# Changing a minibinder against a NifX-family protein

The target was a predicted Fe-Mo cluster-binding protein of the NifX family, from Bacillota.

Target sequence: MKVAIASDGIMVSGHFGFCEGFTMYETENNQIANKSLVANPGHKPGFLPVFLKEQKADVIIAGGMGETAQNLFNEQGIEVVVGAQGLLDDVIKQYMSGALKSTGSVCTEHTHEDHCND

Starting binder sequence: SKETLSDSDAELLLIYMEIKYDKLRDEAKEHGIKRAVRKMAKKVAKQTPYSERLLFRFFYEMLDAMIEKKASKKELREKALKFAEEVRKNN

Backbone model:
């Protein structure tokens, strides 16, 4: 299974579309088998679900994501988890244990040009 | 602020540096390794529980290895994990 986490440095980003990159976790037998970072290719409506599908992501985790974007990820067969925050290492462990729950579609970015209609 | 670093976060910080390498190298060439590293350490310290001092020491050691010693990815990972172990042992 491959889990993508929208990332700013080693922290979960508050918005999936304006993050610095996506930290890709490959998991096997409930253990982390590989970690890598792919740069964010740029924020366009509808582009990132196709991009992350090409990266073989099964799951996208972020602080926030608009309902339209969540639907596009689901159409690509990618599970969406929103409302995550904190260190990437903590968040991936919470997800793998089943403790991490999606809390809704909220944009928590500091700029309004990043409207939650993504 | 934390003055110790987990193995997992050391690996993630190194991966982050590798993505930022071209920018870090260019800044180090113009302004020196210490200035480039300090800028990144300040930015990351604002986002994480880690102290700027710890991050500066980590980033300096890794960037020096990348630029001056031309360390391989394997050598960098070993150096990052050794750094994390040593700071835990000394605290």
């Amino acid at each position: 299974m491959k889990v993508a986490i929208a990332s700013d440095g080693i922290m979960v980003s508050g918005h999936f579309g304006f993050c610095e990159g996506f930290t890709m976790y490959e998991t096997e037998n409930n253990q982390i088998a590989n970690k890598s970072l792919v740069a964010n290719p740029g924020h366009k409506p509808g582009f990132l679900p196709v991009f992350l599908k090409e990266q073989k992501a099964d799951v996208i985790i972020a602080g926030g994501m608009g309902e339209t974007a969540q639907n596009l990820f689901n159409e690509q067969g990618i599970e969406v988890v929103v409302g995550a925050q904190g260190l990437l290492d903590d968040v991936i462990k919470q997800y793998m244990s089943g403790a991490l729950k999606s809390t809704g579609s909220v944009c928590t970015e500091h700029t309004h040009e990043d409207h939650c209609n993504d | 602020s934390k003055e110790t670093l987990s193995d997992s976060d050391a690996e993630l910080l190194l991966i982050y540096m590798e993505i930022k390498y071209d920018k870090l190298r260019d800044e180090a060439k113009e302004h020196g390794i210490k200035r480039a590293v300090r800028k990144m350490a300040k930015k990351v310290a604002k986002q994480t529980p880690y102290s700027e001092r710890l991050l500066f020491r980590f980033f300096y050691e890794m960037l020096d290895a990348m630029i001056e010693k031309k360390a391989s990815k394997k050598e960098l990972r070993e150096k990052a994990l050794k750094f994390a172990e040593e700071v835990r042992k000394n605290n």

All structures and binding effects described here were predicted by computation, not measured.

## Trial 1: L to F at position 12, Y to F at position 16

Two residues on the binder's first helix became phenylalanine. L12 had rested against target I10, while Y16 had touched target G9 and hydrogen-bonded to target E20.

The pair was computed to be strongly unfavorable relative to the starting design, and no reliable binding pose emerged. Phenylalanine lacks the hydroxyl needed for that hydrogen bond, and a ring at position 12 may have fitted poorly. Either change could have been responsible.

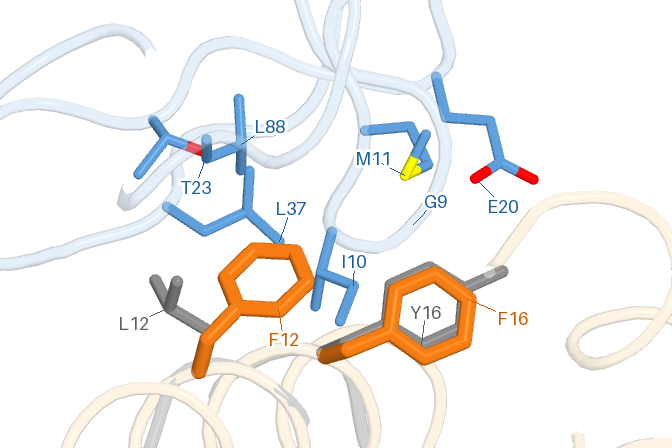
Phenylalanines at binder positions 12 and 16, overlaid on the earlier pose near target G9, I10 and E20, with old side chains gray, new ones orange and target residues blue. Here and below, any dashes link polar atoms that lie close in one sampled model; some don't hold up in repeat predictions, and the text doesn't count them.

## Trial 2: Y to D at position 16

Binder Y16, the partner of target G9 and E20, became aspartate. On its own, this change was computed to be highly unfavorable.

D16 placed a negative charge near the target's E20, so repulsion probably compounded the loss of the ring and its hydrogen bond. Elsewhere, binder D9, I15 and K43 lost their respective contacts with target I10, K35 and E20.

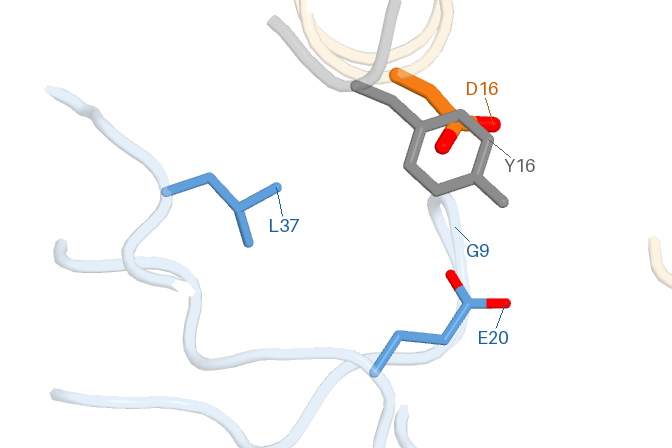
Y to D at binder position 16, beside target G9, E20 and L37.

## Trial 3: L to I at position 12

Isoleucine replaced binder L12, which lay against I10 in a target loop. The swap was computed to be very unfavorable.

The binder could no longer be placed with confidence, leaving no contacts to interpret. Isoleucine matches leucine in size and greasiness but branches closer to the backbone, which suggests that shape mattered here.

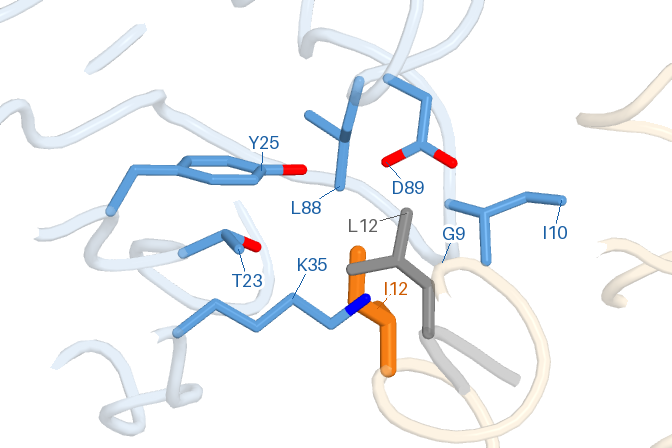
L to I at binder position 12, with target I10, Y25 and L88.

## Trial 4: I to E at position 15, K to I at position 43

Binder I15, which touched K35 and L37 on a target strand, became glutamate. On the binder's second helix, K43 became isoleucine, having formed a salt bridge with target E20.

Together they were computed to be strongly unfavorable, with no dependable pose. Putting a charge against nonpolar L37 may have been costly, though that effect could not be separated from removing the lysine.

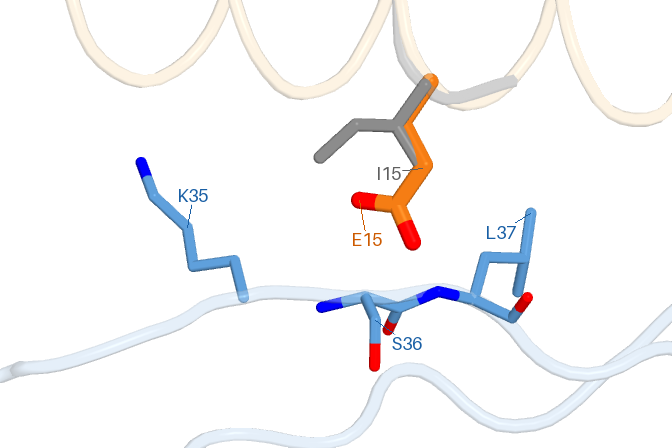
I to E at binder position 15, overlaid on the earlier pose beside target K35, S36 and L37.

## Trial 5: Y to M at position 16

Methionine took the place of binder Y16, whose ring lay against target G9 and E20. The computed effect was heavily unfavorable, and the starting design remained the current lead.

The binder's placement was uncertain. A flexible, nonpolar chain apparently could not stand in for a flat ring bearing a hydrogen-bond donor.

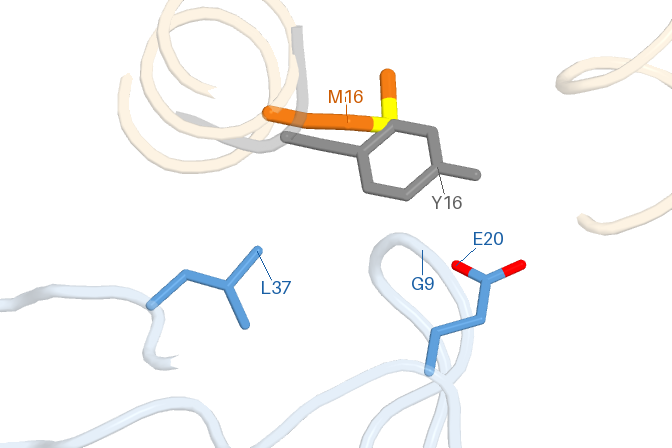
Y to M at binder position 16, near target G9, E20 and L37.

## Trial 6: I to L at position 15, I to E at position 19

Two isoleucines a turn apart on the binder's first helix became leucine and glutamate. I15 had touched target K35 and L37, and I19 had touched that same L37.

This combination was computed to be favorable, and both changes entered the current lead. L15 lay against target K35 and S36, E19 reached target L37 and A39, and binder L12 picked up target L88. Broader coverage of the target's surface may explain the gain, although neither change was tested alone.

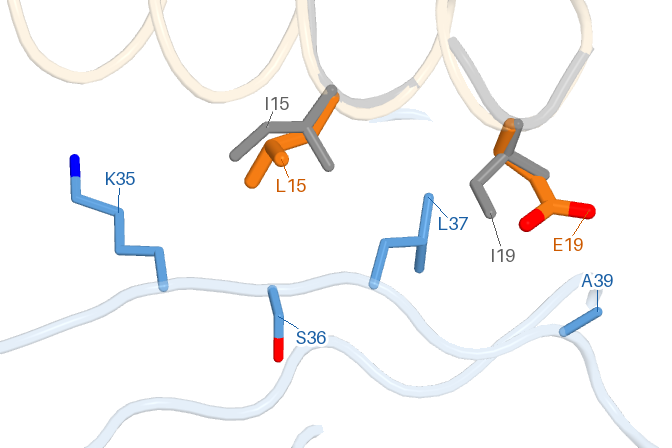
I to L at binder position 15 and I to E at position 19, along target K35, S36, L37 and A39.

## Trial 7: S to N at position 8, K to R at position 20

In the current lead's first helix, S8 hydrogen-bonded to target D89 and K20 formed a salt bridge with target E20. Changing them to asparagine and arginine was computed to be strongly unfavorable.

Both interactions survived, and binder N8 and L12 gained contact with target K35. However, binder Y16 lost its hydrogen bond to target E20. One possibility is that the bulkier arginine disturbed the arrangement around that glutamate, but the asparagine may also have contributed.

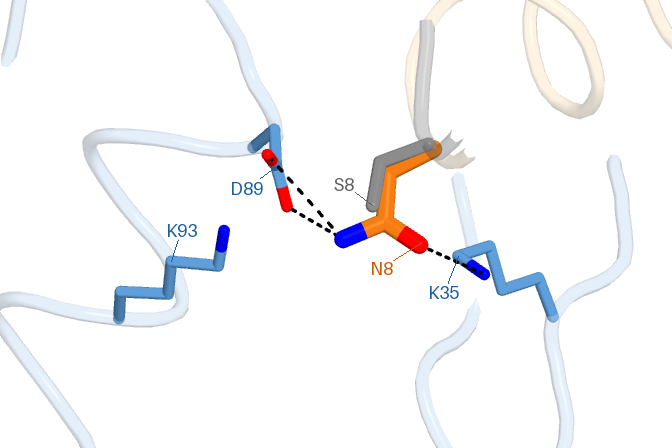
S to N at binder position 8, with target K35, D89 and K93.

## Trial 8: E to F at position 19

Binder E19, lying across target L37 and A39, became phenylalanine. The change was computed to be favorable, so the current lead now carried L15 and F19.

F19 kept both contacts and added target E20, while binder L15 gained target L37. The ring probably suited the nonpolar leucine and alanine better than a carboxylate did. Removing a negative charge from the neighborhood of target E20 may also have helped.

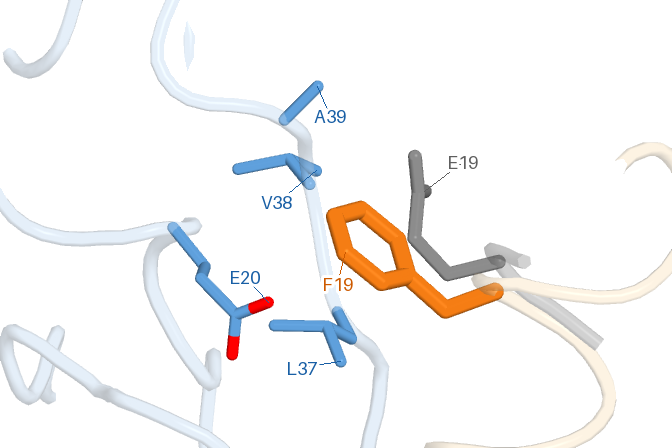
E to F at binder position 19, beside target E20, L37 and A39.

## Trial 9: L to E at position 12

Glutamate replaced binder L12, which by now touched target I10 and D89. The result was computed to be unfavorable.

E12 still met target I10 and added a hydrogen bond to target Y25 and a salt bridge to target K35. Binder S8 and D9 also reached target K93 and L87, respectively. These gains do not explain the outcome. Perhaps stripping water from the carboxylate cost more than its new partners repaid.

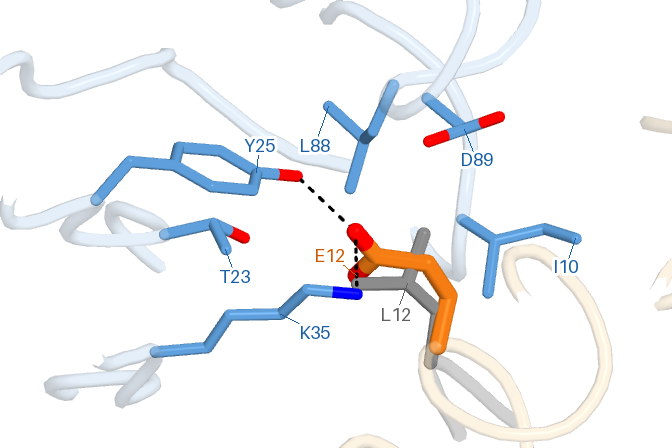
L to E at binder position 12, among target I10, Y25, K35 and D89.

## Trial 10: S to L at position 8, D to E at position 9

Binder S8, in contact with target D89, became leucine. Its neighbor D9, which touched target I10 and sat near the like-charged D89, became glutamate.

In combination, these were computed to be very unfavorable. L8 made only a backbone hydrogen bond with target K35, and E9 merely grazed target D89. The longer side chains may have fitted this area less well, though their effects were not separated.

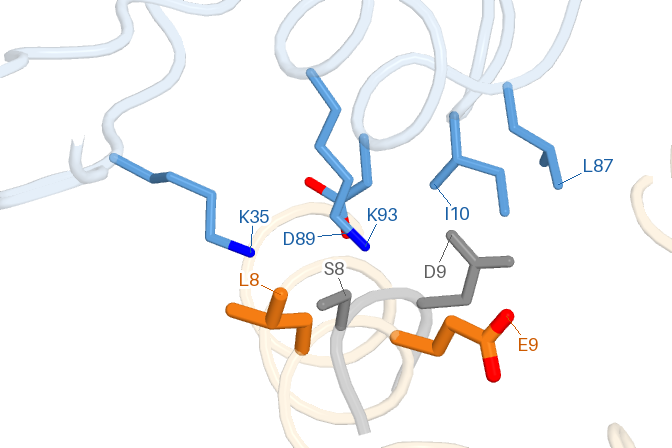
S to L at binder position 8 and D to E at position 9, near target I10, K35 and D89.

## Trial 11: L to E at position 15

Binder L15 spanned the target strand at K35, S36 and L37. Glutamate in its place was computed to be highly unfavorable.

E15 hydrogen-bonded to the backbone of target L37, and binder S8 gained a hydrogen bond to target K35, but the leucine's packing was gone. Nonpolar coverage of this strand seemed to be worth more than the added polar contacts.

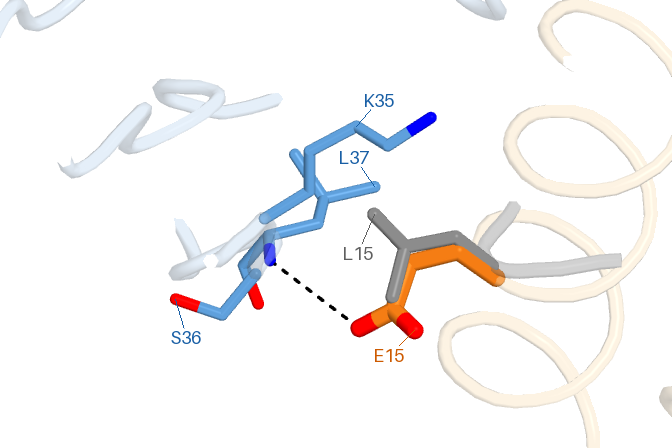
L to E at binder position 15, alongside target K35, S36 and L37.

## Trial 12: L to Y at position 12

Tyrosine was substituted for binder L12, the neighbor of target I10 and D89. Its computed effect was strongly unfavorable.

Y12 touched the target's I10, T23 and L88, hydrogen-bonding to T23 and the backbone of G9. Meanwhile, binder D9 lost target I10 and binder F19 lost target E20. The large ring may have shifted the helix, in keeping with a site that preferred leucine's shape.

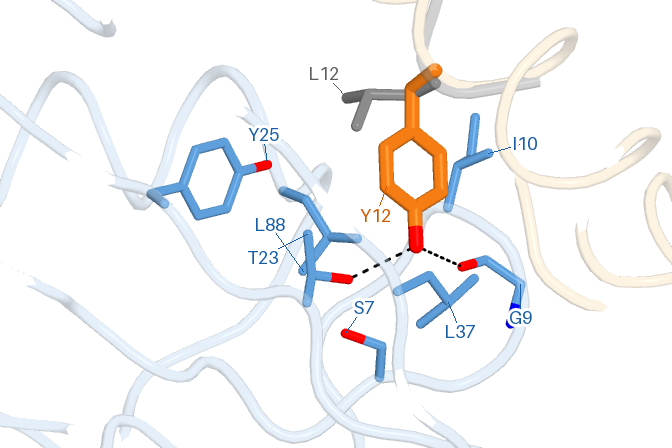
L to Y at binder position 12, with target G9, I10, T23 and L88.

## Trial 13: Y to Q at position 16, P to L at position 49

Binder Y16, which engaged target G9 and E20, became glutamine. P49, a binder loop residue resting on target L87, became leucine.

The two were computed to be unfavorable together. Q16 touched target G9 and hydrogen-bonded to its backbone but missed E20, and L49 found no lasting partner. Binder D9, L12 and L15 each lost a contact too. Losing either the tyrosine's reach or the proline's rigidity could have loosened the fit.

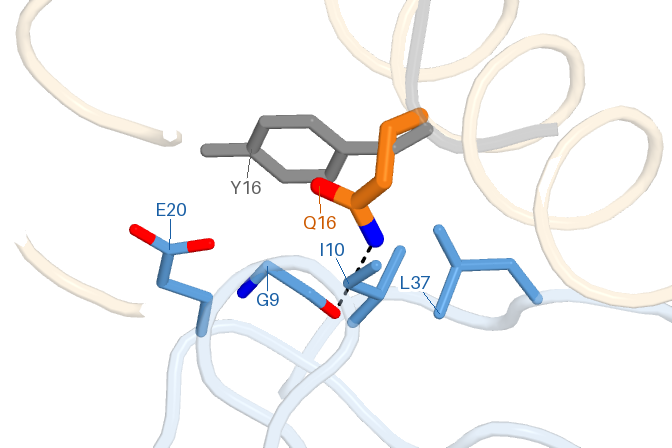
Y to Q at binder position 16, near target G9, I10 and E20.

## Trial 14: Y to H at position 16, K to Y at position 43

Two binder partners of target E20 changed: the hydrogen-bonding Y16 to histidine, and the salt-bridging K43 to tyrosine. This variant was computed to be unfavorable.

H16 touched only target G9. Y43 hydrogen-bonded to target E20, while binder F19 lost contact with it. A bond supplied from the second helix may have been a poor substitute for the original arrangement, though neither change was isolated.

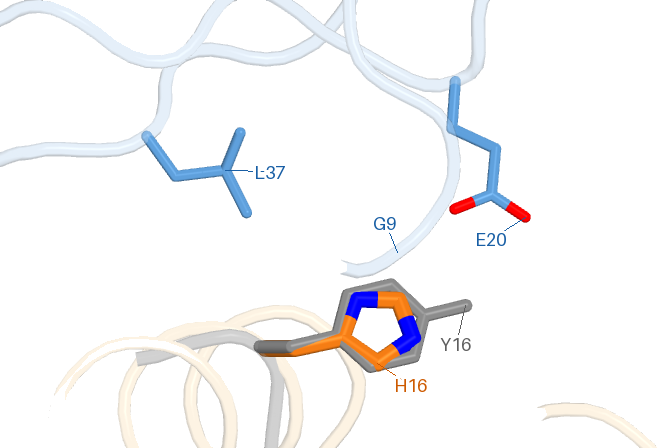
Y to H at binder position 16, beside target G9, E20 and L37.

## Trial 15: K to S at position 43

Binder K43, salt-bridged to target E20, was shortened to serine. The change was computed to be roughly neutral and was not carried forward.

S43 had no consistent contact with the target. The salt bridge therefore appeared dispensable, perhaps because binder K20 already paired with the same glutamate.

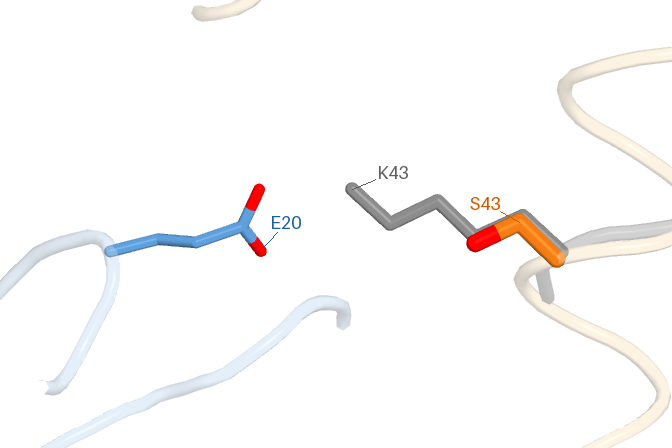
K to S at binder position 43, with target E20.

## Trial 16: F to S at position 19, Y to W at position 50

Serine replaced binder F19, which covered target E20, L37 and A39. Tryptophan replaced Y50, a binder loop residue against target I10.

The computed outcome was strongly unfavorable, and no trustworthy pose was found. Serine probably left the nonpolar patch uncovered, while tryptophan may have crowded target I10. Their shares of the loss remained unknown.

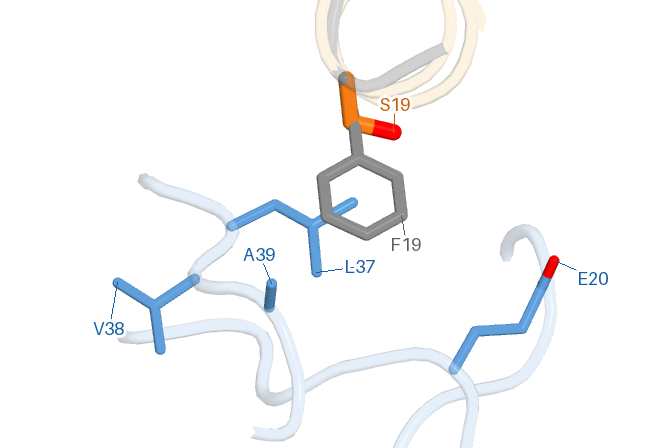
F to S at binder position 19, overlaid on the earlier pose near target E20, L37 and A39.

## Trial 17: F to W at position 19

The ring of binder F19, set against target E20, L37 and A39, was enlarged to that of tryptophan. This was computed to be unfavorable.

W19 touched the same three residues, so the contacts offered no explanation. The patch may simply have accommodated the smaller ring more comfortably.

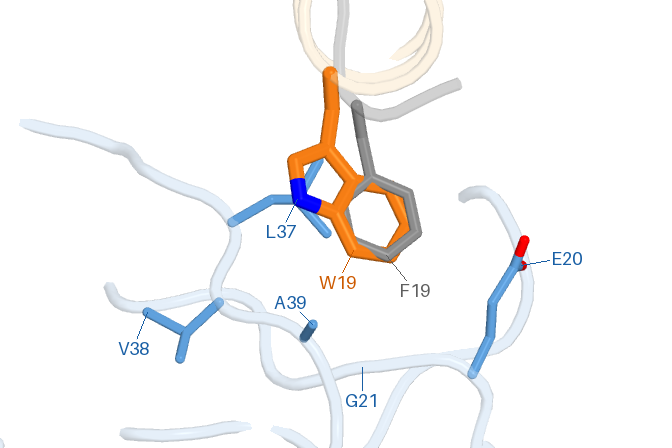
F to W at binder position 19, among target E20, G21, L37 and A39.

## Trial 18: Q to A at position 47

Q47, on the binder's second helix, only brushed target D8, G9 and M11. Trimming it to alanine was computed to make little difference, and the current lead kept its glutamine.

A47 retained a glancing contact with target M11. The position probably lay too far toward the rim to contribute much.

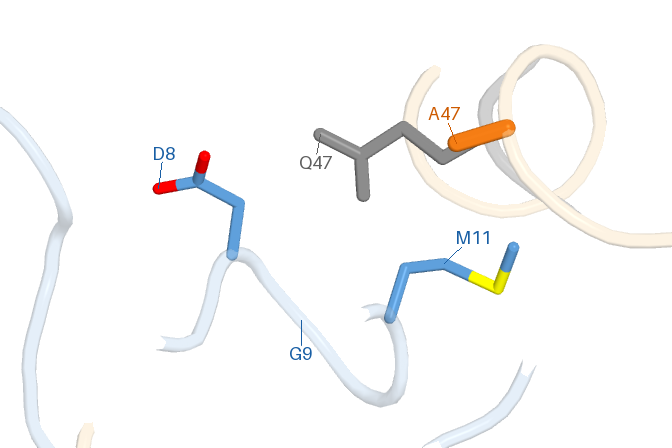
Q to A at binder position 47, near target D8, G9 and M11.

## Trial 19: S to D at position 8, Y to L at position 16

Binder S8, next to target D89, became aspartate, and binder Y16, against target G9 and E20, became leucine. The pair was computed to be unfavorable.

Binder D8 formed salt bridges with target K35 and K93 but sat near the negative D89. L16 touched only target G9, while binder D9 lost target I10 and binder F19 lost target E20. Repulsion, the missing tyrosine hydrogen bond or both may have outweighed the new bridges.

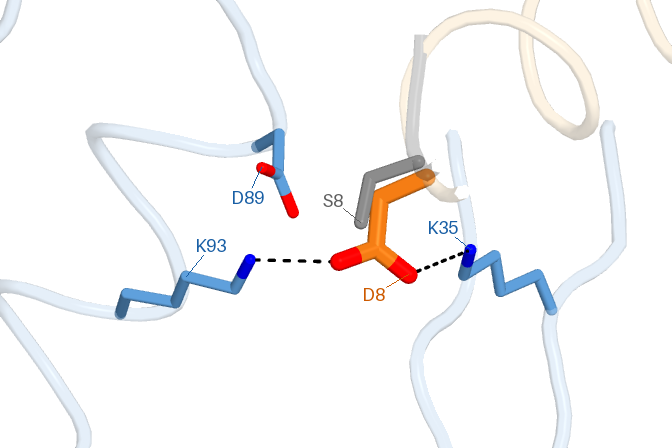
S to D at binder position 8, with target K35, D89 and K93.

## The final design

The best design came from trial 8 and carried I to L at position 15 and I to F at position 19. Relative to the start, it was computed to be strongly favorable, with a confidently predicted interface.

Final binder sequence: SKETLSDSDAELLLLYMEFKYDKLRDEAKEHGIKRAVRKMAKKVAKQTPYSERLLFRFFYEMLDAMIEKKASKKELREKALKFAEEVRKNN

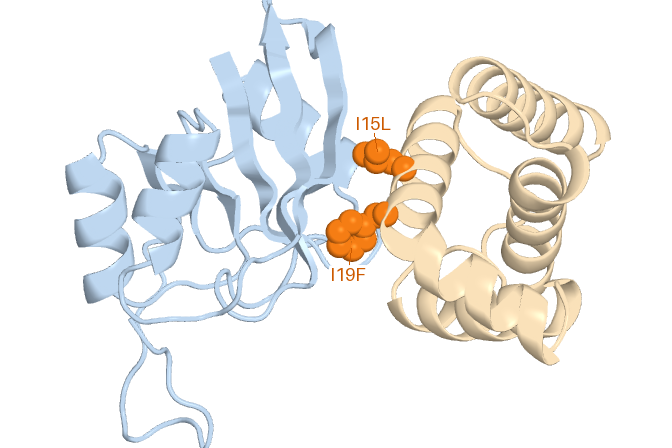
The whole final complex, with the target pale blue, the binder pale orange and side chains that differ from the start as orange spheres.

## What this target wants from a binder

The predictions favored an interface carried by positions 12, 15, 16 and 19 on one face of the binder's first helix. They preferred leucine at 12 against target I10, leucine at 15 along target K35 to L37, and phenylalanine at 19 over target L37 and A39. At 16 they favored tyrosine, which both covered target G9 and hydrogen-bonded to target E20.

Around this core, the best design kept the short S8 and D9, along with salt bridges from binder E11 to target K35 and binder K20 to target E20. Binder L13 and loop residues T48 to Y50 covered target I10, M11 and L87. None of these supporting residues was changed alone. Binder positions 43 and 47 each tolerated a smaller side chain.

The predictions argued against isoleucine, tyrosine or glutamate at 12, acidic residues at 15 or 16, and tryptophan at 19. Added hydrogen bonds and salt bridges did not improve predicted binding when they came at the expense of the core's fit.